# Tuning a nanobody against a HicB family protein

The target was a predicted nuclease of the RNase H fold, HicB family, from Methylobacteriaceae, possibly just one domain of it. The site combined strands rich in small side chains, neighbouring loops and helical surfaces bearing several acidic residues.

Target sequence: MQGYIAIIQPPDSSGEYAVVFPDVPGCASCGETFASAVEAGREALSLHLGSMRADGEALPVARSYETILADPDWAEERQGATLQLITPRALTGERVRVNITIDKGLLRQADEAAQARGLTRSGLIEDALAATIGA

Starting nanobody: QVQLQESGGGLVQPGGSLRLSCAASGSISDSNVVGWYRQAPGKQREPVAISYFGGRVHYAEPVKGRFTISRDNAQNKVYLQMNSLKPEDTAVYYCWLWNRREARQSWGQGTQVTVSS

Structure prediction before any mutation:
């Protein structure tokens, strides 16, 4: 799966890092820490590219680090920011449907956390599983 | 799926101003990304201004300082204020929305902006 360069901006007055993708306009995420913002960025990228593919659109061309660094359209966003290659999550295979039973209150909290981070329920669950098992 | 309808396009002289409006059929929230793209004849559709969540906005370099995107989530509207218009701004302008929770994008049908003497 092709990776894309992200611009990870330092916290502003909101206290959160922001992630944008110059080659995937409109794809964005945020997080209270650098790591959580990058994790949300991988999920956002995966969802955005998946939506484009489902609509029959060609995926955007991924430009190099050096090209993005020199792109005047993004000069302001790069100030004080970190540039990092992020690869979409769906690199390894098909998604499968699973059925699970979860405490109702916990699930409500999980849905609220997913919404706040711009993730789907499935995306949050996958992130939590990956983190727990060291993947 | 949200439906988007643009209005406010037209013919304007160089140096003039226009305000584009985009009405959404469903709710626009802070978790949605909204924006404006344009397509000039013979060119690919390109982003013009994108309003991300958290108040962050990105403008394409040729329009920076001249165009301002804003949104009114309560009225389900997105605006593009275009000042100091130039002939090279002539294009069909499209409203665009990314619904992050549904992982879906939506496009309007476009409104023509022509900048000519």
């Amino acid at each position: 799966m092709q990776g894309y360069i992200a611009i990870i901006q330092p916290p502003d007055s909101s206290g959160e890092y922001a992630v944008v993708f110059p080659d995937v306009p409109g794809c964005a995420s945020c997080g209270e820490t650098f790591a959580s913002a990058v994790e949300a960025g991988r999920e956002a990228l995966s969802l955005h590219l998946g939506s484009m593919r489902a609509d029959g659109e060609a995926l955007p061309v991924a430009r190099s680090y050096e090209t993005i660094l020199a792109d005047p359209d993004w000069a302001e966003e790069r100030q004080g920011a970190t540039l990092q290659l992020i690869t979409p999550r769906a690199l390894t295979g098909e998604r499968v449907r699973v059925n699970i039973t979860i405490d109702k209150g916990l699930l409500r909290q999980a849905d609220e956390a997913a919404q706040a981070r711009g993730l789907t329920r499935s995306g949050l669950i996958e992130d939590a599983l990956a983190a727990t098992i060291g993947a | 799926q949200v439906q988007l309808q643009e209005s406010g396009g037209g013919l304007v002289q160089p140096g003039g101003s226009l305000r584009l409006s985009c009405a959404a059929s469903g709710s626009i929230s802070d978790s949605n990304v909204v924006g404006w793209y344009r397509q000039a004849p013979g060119k690919q559709r390109e982003p013009v201004a994108i309003s991300y969540f958290g108040g962050r906005v990105h403008y394409a370099e040729p329009v920076k300082g001249r165009f301002t995107i804003s949104r009114d989530n309560a009225q389900n509207k997105v605006y593009l204020q275009m000042n100091s218009l130039k002939p090279e701004d002539t294009a069909v302008y499209y409203c665009w929305l990314w619904n992050r929770r549904e992982a879906r994008q939506s496009w309007g049908q476009g409104t023509q902006v022509t900048v000519s003497s």

All structures and binding outcomes here were computed rather than measured. Each round began from the current lead, initially the starting nanobody. Residues belong to the binder unless identified as the target's.

## Round 1: p.His58Trp + p.Trp98Phe

Predicted affinity decreased sharply with these two replacements. In CDR2, His58 had rested against target Asp73 and Trp74 and hydrogen-bonded to target Glu77, whereas tryptophan lay on target Pro25. In CDR3, Trp98 had covered the target's helical Leu47, His48 and Ser51, but the smaller phenylalanine met target Ala28 and Ser29 as the nanobody shifted.

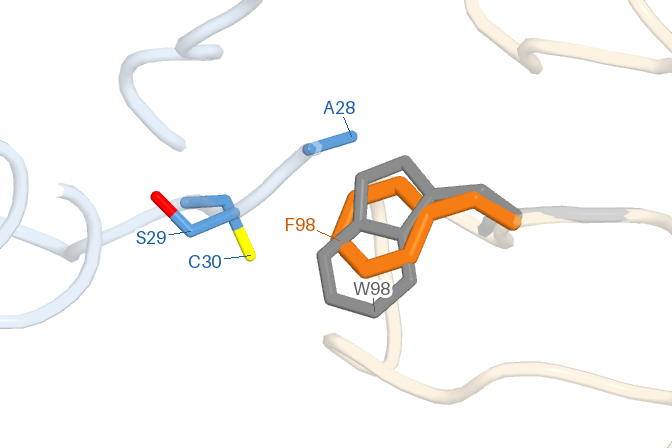
The p.Trp98Phe replacement near target Ala28, Ser29 and Cys30, with the old binder overlaid on the new pose (old side chain gray, new orange, target blue). Here and below, any dashes link polar atoms that lie close in one sampled model; the text goes by what most predictions agree on, which may be fewer bonds.

## Round 2: p.Tyr52Lys + p.Phe53Tyr + p.Arg100Gly

This trio badly underperformed in silico and could not be placed reliably. CDR2's Tyr52 had covered target Val20, Gly26 and Ala28, bonding to the glycine's backbone, while Phe53 lay along target Ala28 to Cys30. CDR3's Arg100 had only grazed target Cys30. Charged lysine may have suited this largely nonpolar patch poorly, though its effect was not isolated.

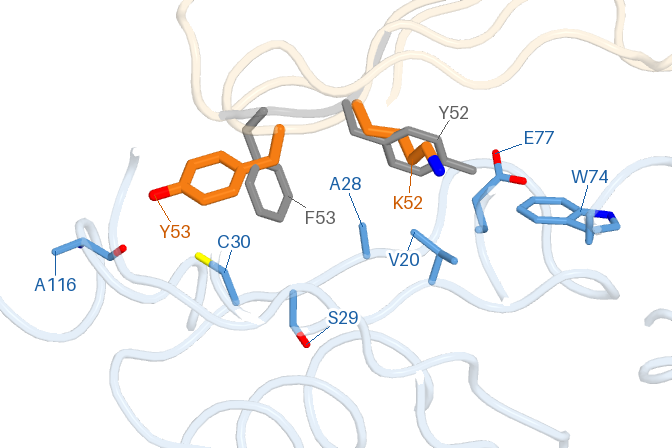
The p.Phe53Tyr + p.Tyr52Lys replacements on the earlier pose, near target Val20, Ala28, Ser29 and Cys30.

## Round 3: p.His58Phe + p.Trp98Phe

Two phenylalanines were predicted to weaken binding greatly. Phe58, unable to reproduce histidine's hydrogen bond to target Glu77, settled on target Pro25. Phe98 left the helix for target Ser29 and Cys30, and in the altered pose Phe53 lost target Cys30.

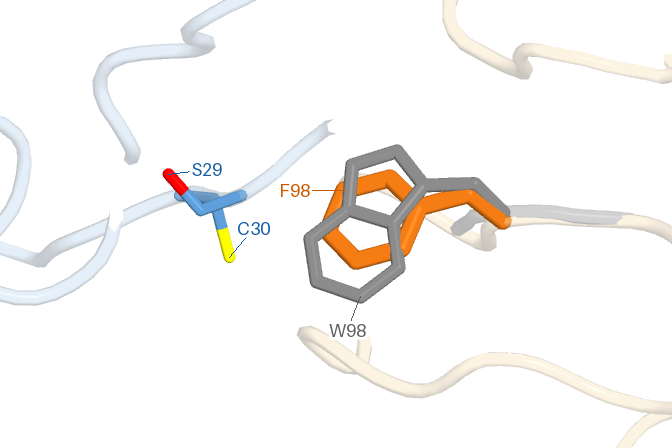
The p.Trp98Phe replacement beside target Ser29 and Cys30, with the old binder superimposed.

## Round 4: p.Phe53Lys + p.Trp96Phe + p.Ala103Asn

Computed affinity fell steeply. Lys53 gave up phenylalanine's strand packing and merely brushed target Glu16, while the smaller ring at CDR3 position 96 hardly reached target Gly26. Ala103 had touched target Leu47 and bonded through its backbone to target Ser51; asparagine bonded to target Glu43 instead. The nanobody moved, taking Pro47 and Ile50 off target Pro25.

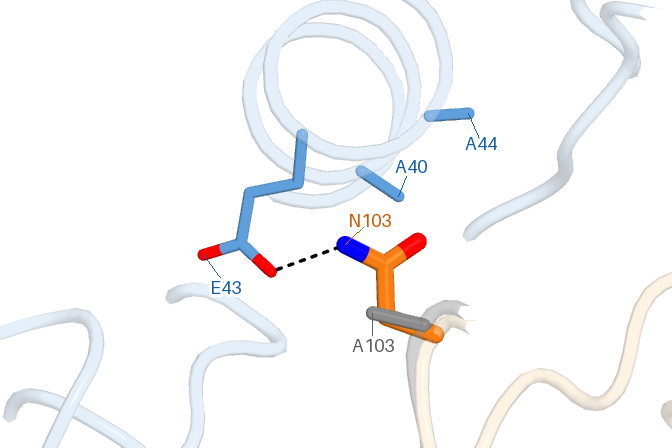
The p.Ala103Asn replacement near target Ala40, Glu43 and Ala44, with the old binder superimposed.

## Round 5: p.Ile50Tyr + p.Tyr52Val

Relocating tyrosine within CDR2 underperformed by a wide margin in silico. Ile50 had sat on target Pro25 and Gly26, whereas Tyr50 covered target Gly26 and Ala28. Val52 only skimmed the strands and lost the bond to target Gly26, probably lacking tyrosine's reach. The binder repositioned, and Phe53 left target Ala28 and Ser29.

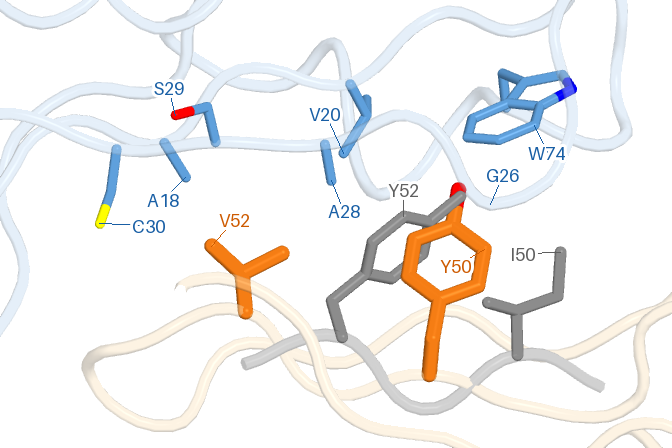
The p.Tyr52Val + p.Ile50Tyr replacements near target Val20, Gly26 and Ala28.

## Round 6: p.Arg101Ser + p.Ala103Trp

Predicted affinity decreased with this CDR3 pair. Serine lost arginine's contact with target Gln115. Trp103 kept target Leu47 and reached target Glu43, but the backbone bond to target Ser51 disappeared. The added bulk apparently did not offset those losses.

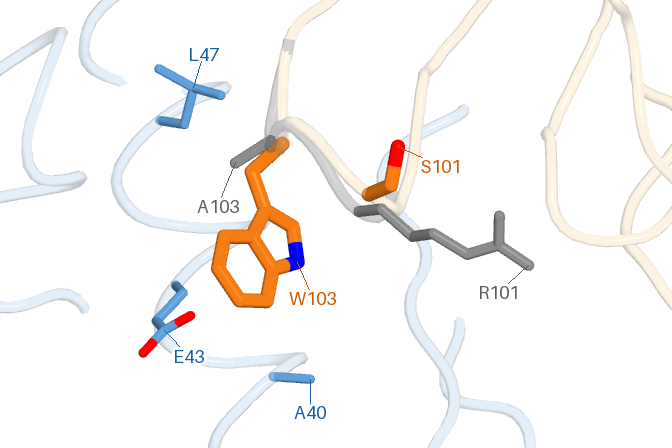
The p.Ala103Trp + p.Arg101Ser replacements with target Ala40, Glu43 and Leu47, and the old binder superimposed.

## Round 7: p.Tyr52Ser + p.Trp98Leu

Removing both aromatic side chains was predicted to weaken binding severely, and no dependable binding geometry emerged. Serine and leucine presumably could not fill the space Tyr52 had occupied over the target's strands and Trp98 against its helix.

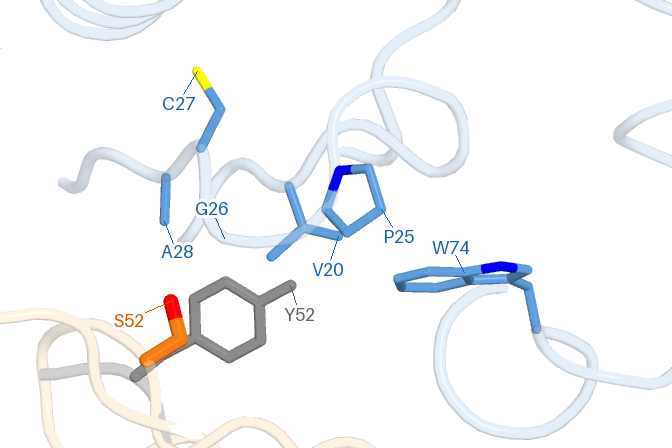
The p.Tyr52Ser replacement on the earlier pose, near target Val20, Pro25, Gly26 and Ala28.

## Round 8: p.His58Met + p.Arg101Ala

This pair fell far behind the current lead in silico. Flexible methionine kept none of histidine's contacts with target Asp73, Trp74 and Glu77, and alanine lost target Gln115. As the pose changed, Arg56 also lost its salt bridge to target Asp12.

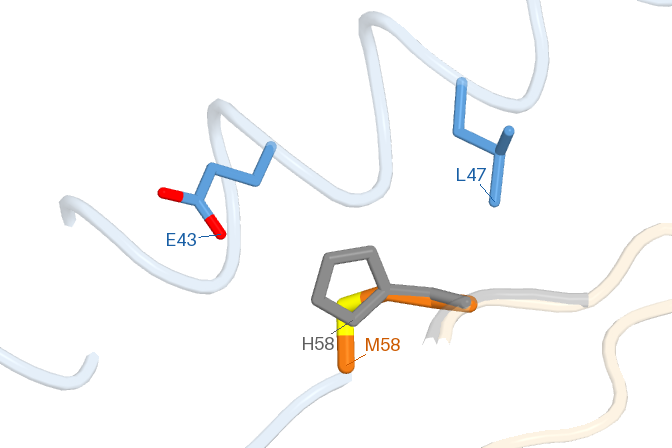
The p.His58Met replacement with target Glu43 and Leu47, and the old binder superimposed.

## Round 9: p.Tyr52Gly + p.Arg56Leu + p.Arg100Ile

A large decrease in predicted affinity followed, and the binder's placement was uncertain. Glycine removed the ring over target Val20 and Ala28, leucine could not pair with target Asp12, and isoleucine replaced an arginine that scarcely met the target. Losing Tyr52 was again a plausible cause, though never tested alone.

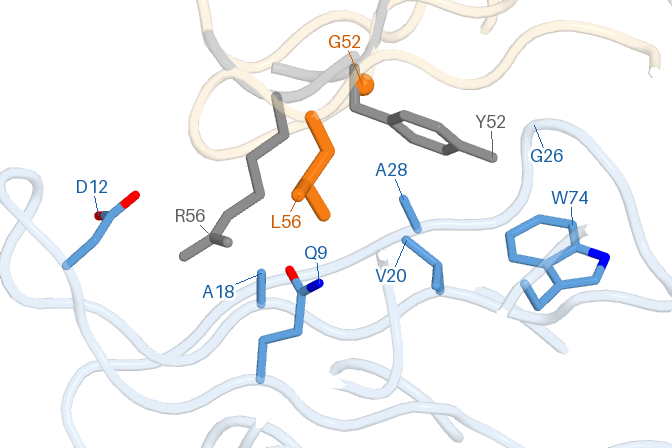
The p.Arg56Leu + p.Tyr52Gly replacements near target Asp12, Ala18, Val20 and Gly26.

## Round 10: p.Arg56Lys + p.Val57Leu + p.Asn99Asp

Predicted affinity increased, and this variant became the current lead. In CDR2, Lys56 surrendered arginine's contacts with target Asp12 and Ala18 and just grazed target Gln9. Leu57, like valine, hardly met target Glu77, and CDR3 position 99 still had no stable partner. These contacts did not explain the gain.

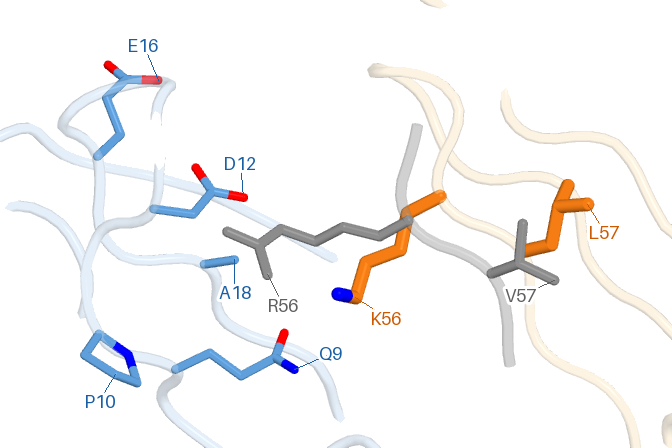
The p.Arg56Lys + p.Val57Leu replacements near target Gln9, Asp12 and Ala18.

## Round 11: p.Trp98Phe + p.Gln105Phe

These CDR3 replacements were predicted to weaken binding markedly, leaving no trustworthy pose. In the current lead, Trp98 had packed along the helix and hydrogen-bonded to target His48, while Gln105 bonded to target Asp55 and Glu57. Phenylalanine side chains could supply none of those bonds, which may account for the decline.

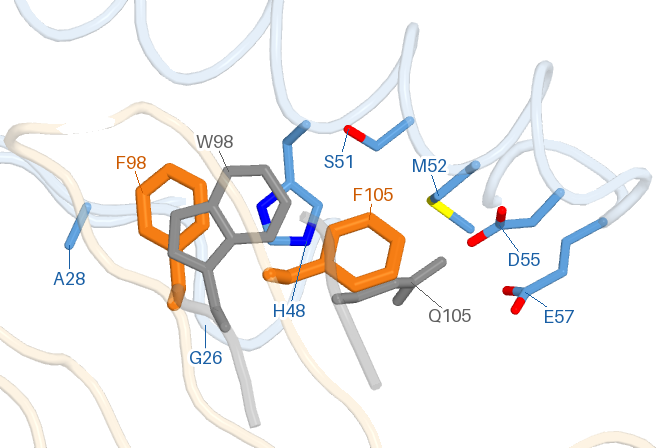
The p.Gln105Phe + p.Trp98Phe replacements near target His48, Ser51, Asp55 and Glu57.

## Round 12: p.Leu57Met + p.Arg101Lys + p.Ala103Val

The combination strongly underperformed in silico. Met57 still brushed target Glu77, Lys101 lost only a faint contact with target Thr120, and Val103 stayed on target Leu47. Such small differences left the drop unexplained.

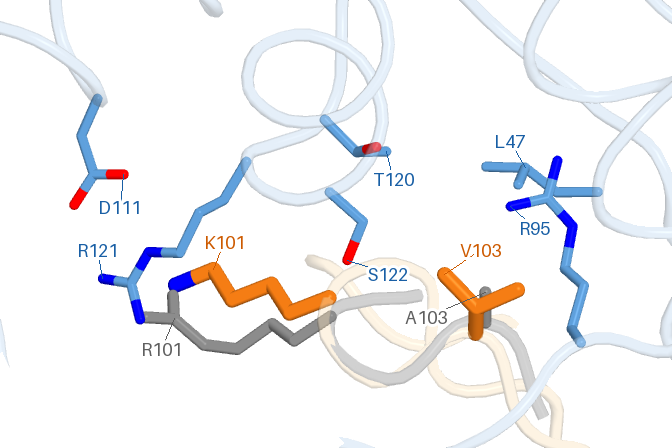
The p.Ala103Val + p.Arg101Lys replacements with target Leu47, Thr120 and Arg121.

## Round 13: p.Val33Asn + p.Arg101Lys

Both replacements were carried forward, since together they were predicted to strengthen binding. In CDR1, Val33 had simply leaned on target Gly26, whereas asparagine hydrogen-bonded to its backbone. An amide plausibly suited a spot where glycine left the main chain accessible. Lys101 again had no lasting contact. Meanwhile, Tyr52 switched its bond to the backbone of target Pro25, which Tyr37 now touched too.

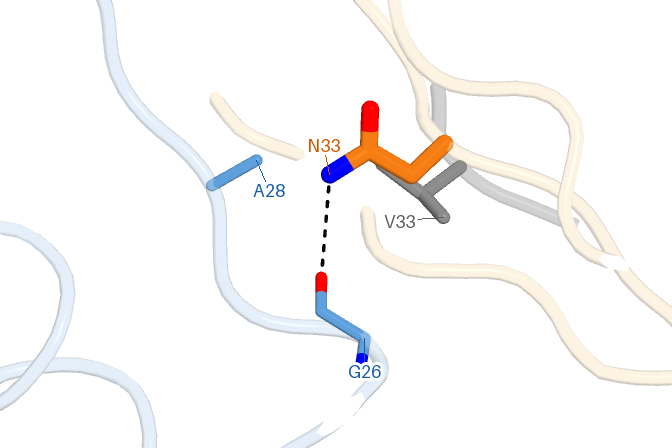
The p.Val33Asn replacement beside target Gly26 and Ala28.

## Round 14: p.His58Arg + p.Lys101Arg

With two arginines, modelled affinity decreased substantially. Arg58 kept histidine's packing on target Trp74, formed a salt bridge with target Glu77 and bonded to the backbone of target Asp73. Position 101 remained unengaged. However, Glu61 came close to the similarly charged target Asp73, and Tyr37 left target Pro25. Those costs may have outweighed the new bonds.

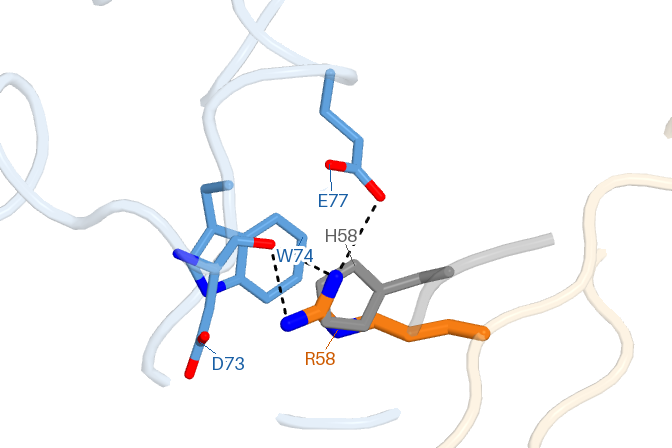
The p.His58Arg replacement beside target Asp73, Trp74 and Glu77.

## Round 15: p.His58Trp + p.Gln105Glu

This pair outperformed the current lead in silico and was kept. Trp58 exchanged target Trp74 and Glu77 for target Pro25, whose ring offered a natural partner for an aromatic face. Glu105 bonded to target Ser51 rather than the acidic target Glu57. The nanobody shifted, bringing framework Gln44 onto target Glu57 and Ala58. Trp58 had also reached that proline in round 1, so its value probably depended on the accompanying residues, perhaps including the retained Trp98.

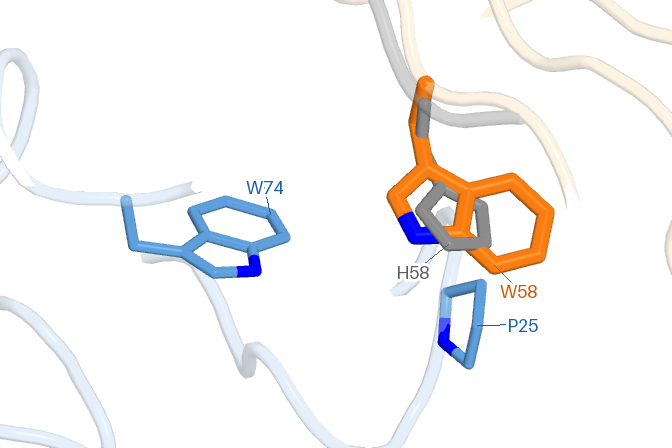
The p.His58Trp replacement near target Pro25 and Trp74, with the old binder superimposed.

## The resulting design

The best design came from round 15 and carried p.Val33Asn + p.Arg56Lys + p.Val57Leu + p.His58Trp + p.Asn99Asp + p.Arg101Lys + p.Gln105Glu. It far outperformed the start in silico, with a confidently predicted interface.

Final sequence: QVQLQESGGGLVQPGGSLRLSCAASGSISDSNNVGWYRQAPGKQREPVAISYFGGKLWYAEPVKGRFTISRDNAQNKVYLQMNSLKPEDTAVYYCWLWDRKEARESWGQGTQVTVSS

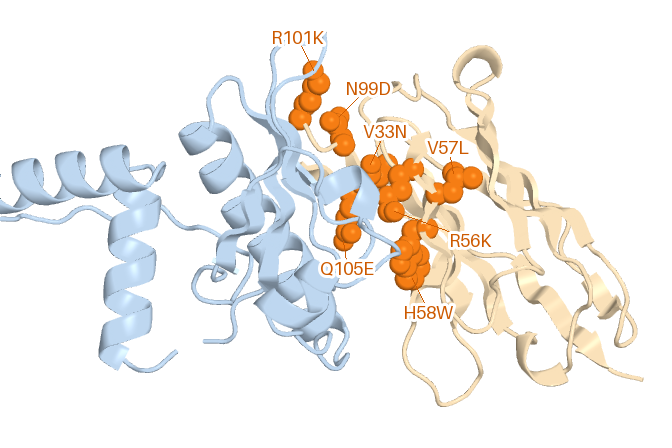
The whole final complex, with the target pale blue, the binder pale orange and side chains differing from the start as orange spheres.

## What this target wanted

The predictions favored large aromatic side chains over the target's small strand and loop residues. In the final model, Tyr52 and Phe53 together covered target Ala18, Val20, Gly26 and Ala28. Trp96 lay on target Gly26, and Trp98 touched target Ala44 while bonding to the backbone of target Ala28. Pro47, Ile50 and Trp58 surrounded target Pro25.

The favored design added hydrogen bonds from Asn33 and Tyr52 to the backbone of target Gly26, and from Glu105 to target Ser51. Its basic residues met the acidic rim: Arg45 paired with target Asp55 and Glu57, Lys56 with target Glu77, Lys64 with target Asp73, and Lys101 with target Glu16.

The predictions disfavored every variant that replaced Tyr52, Phe53 or Trp98, enlarged Ala103, or put phenylalanine, methionine or arginine at position 58. Those changes always came with others, so they marked combinations to avoid without establishing the cost of any single replacement.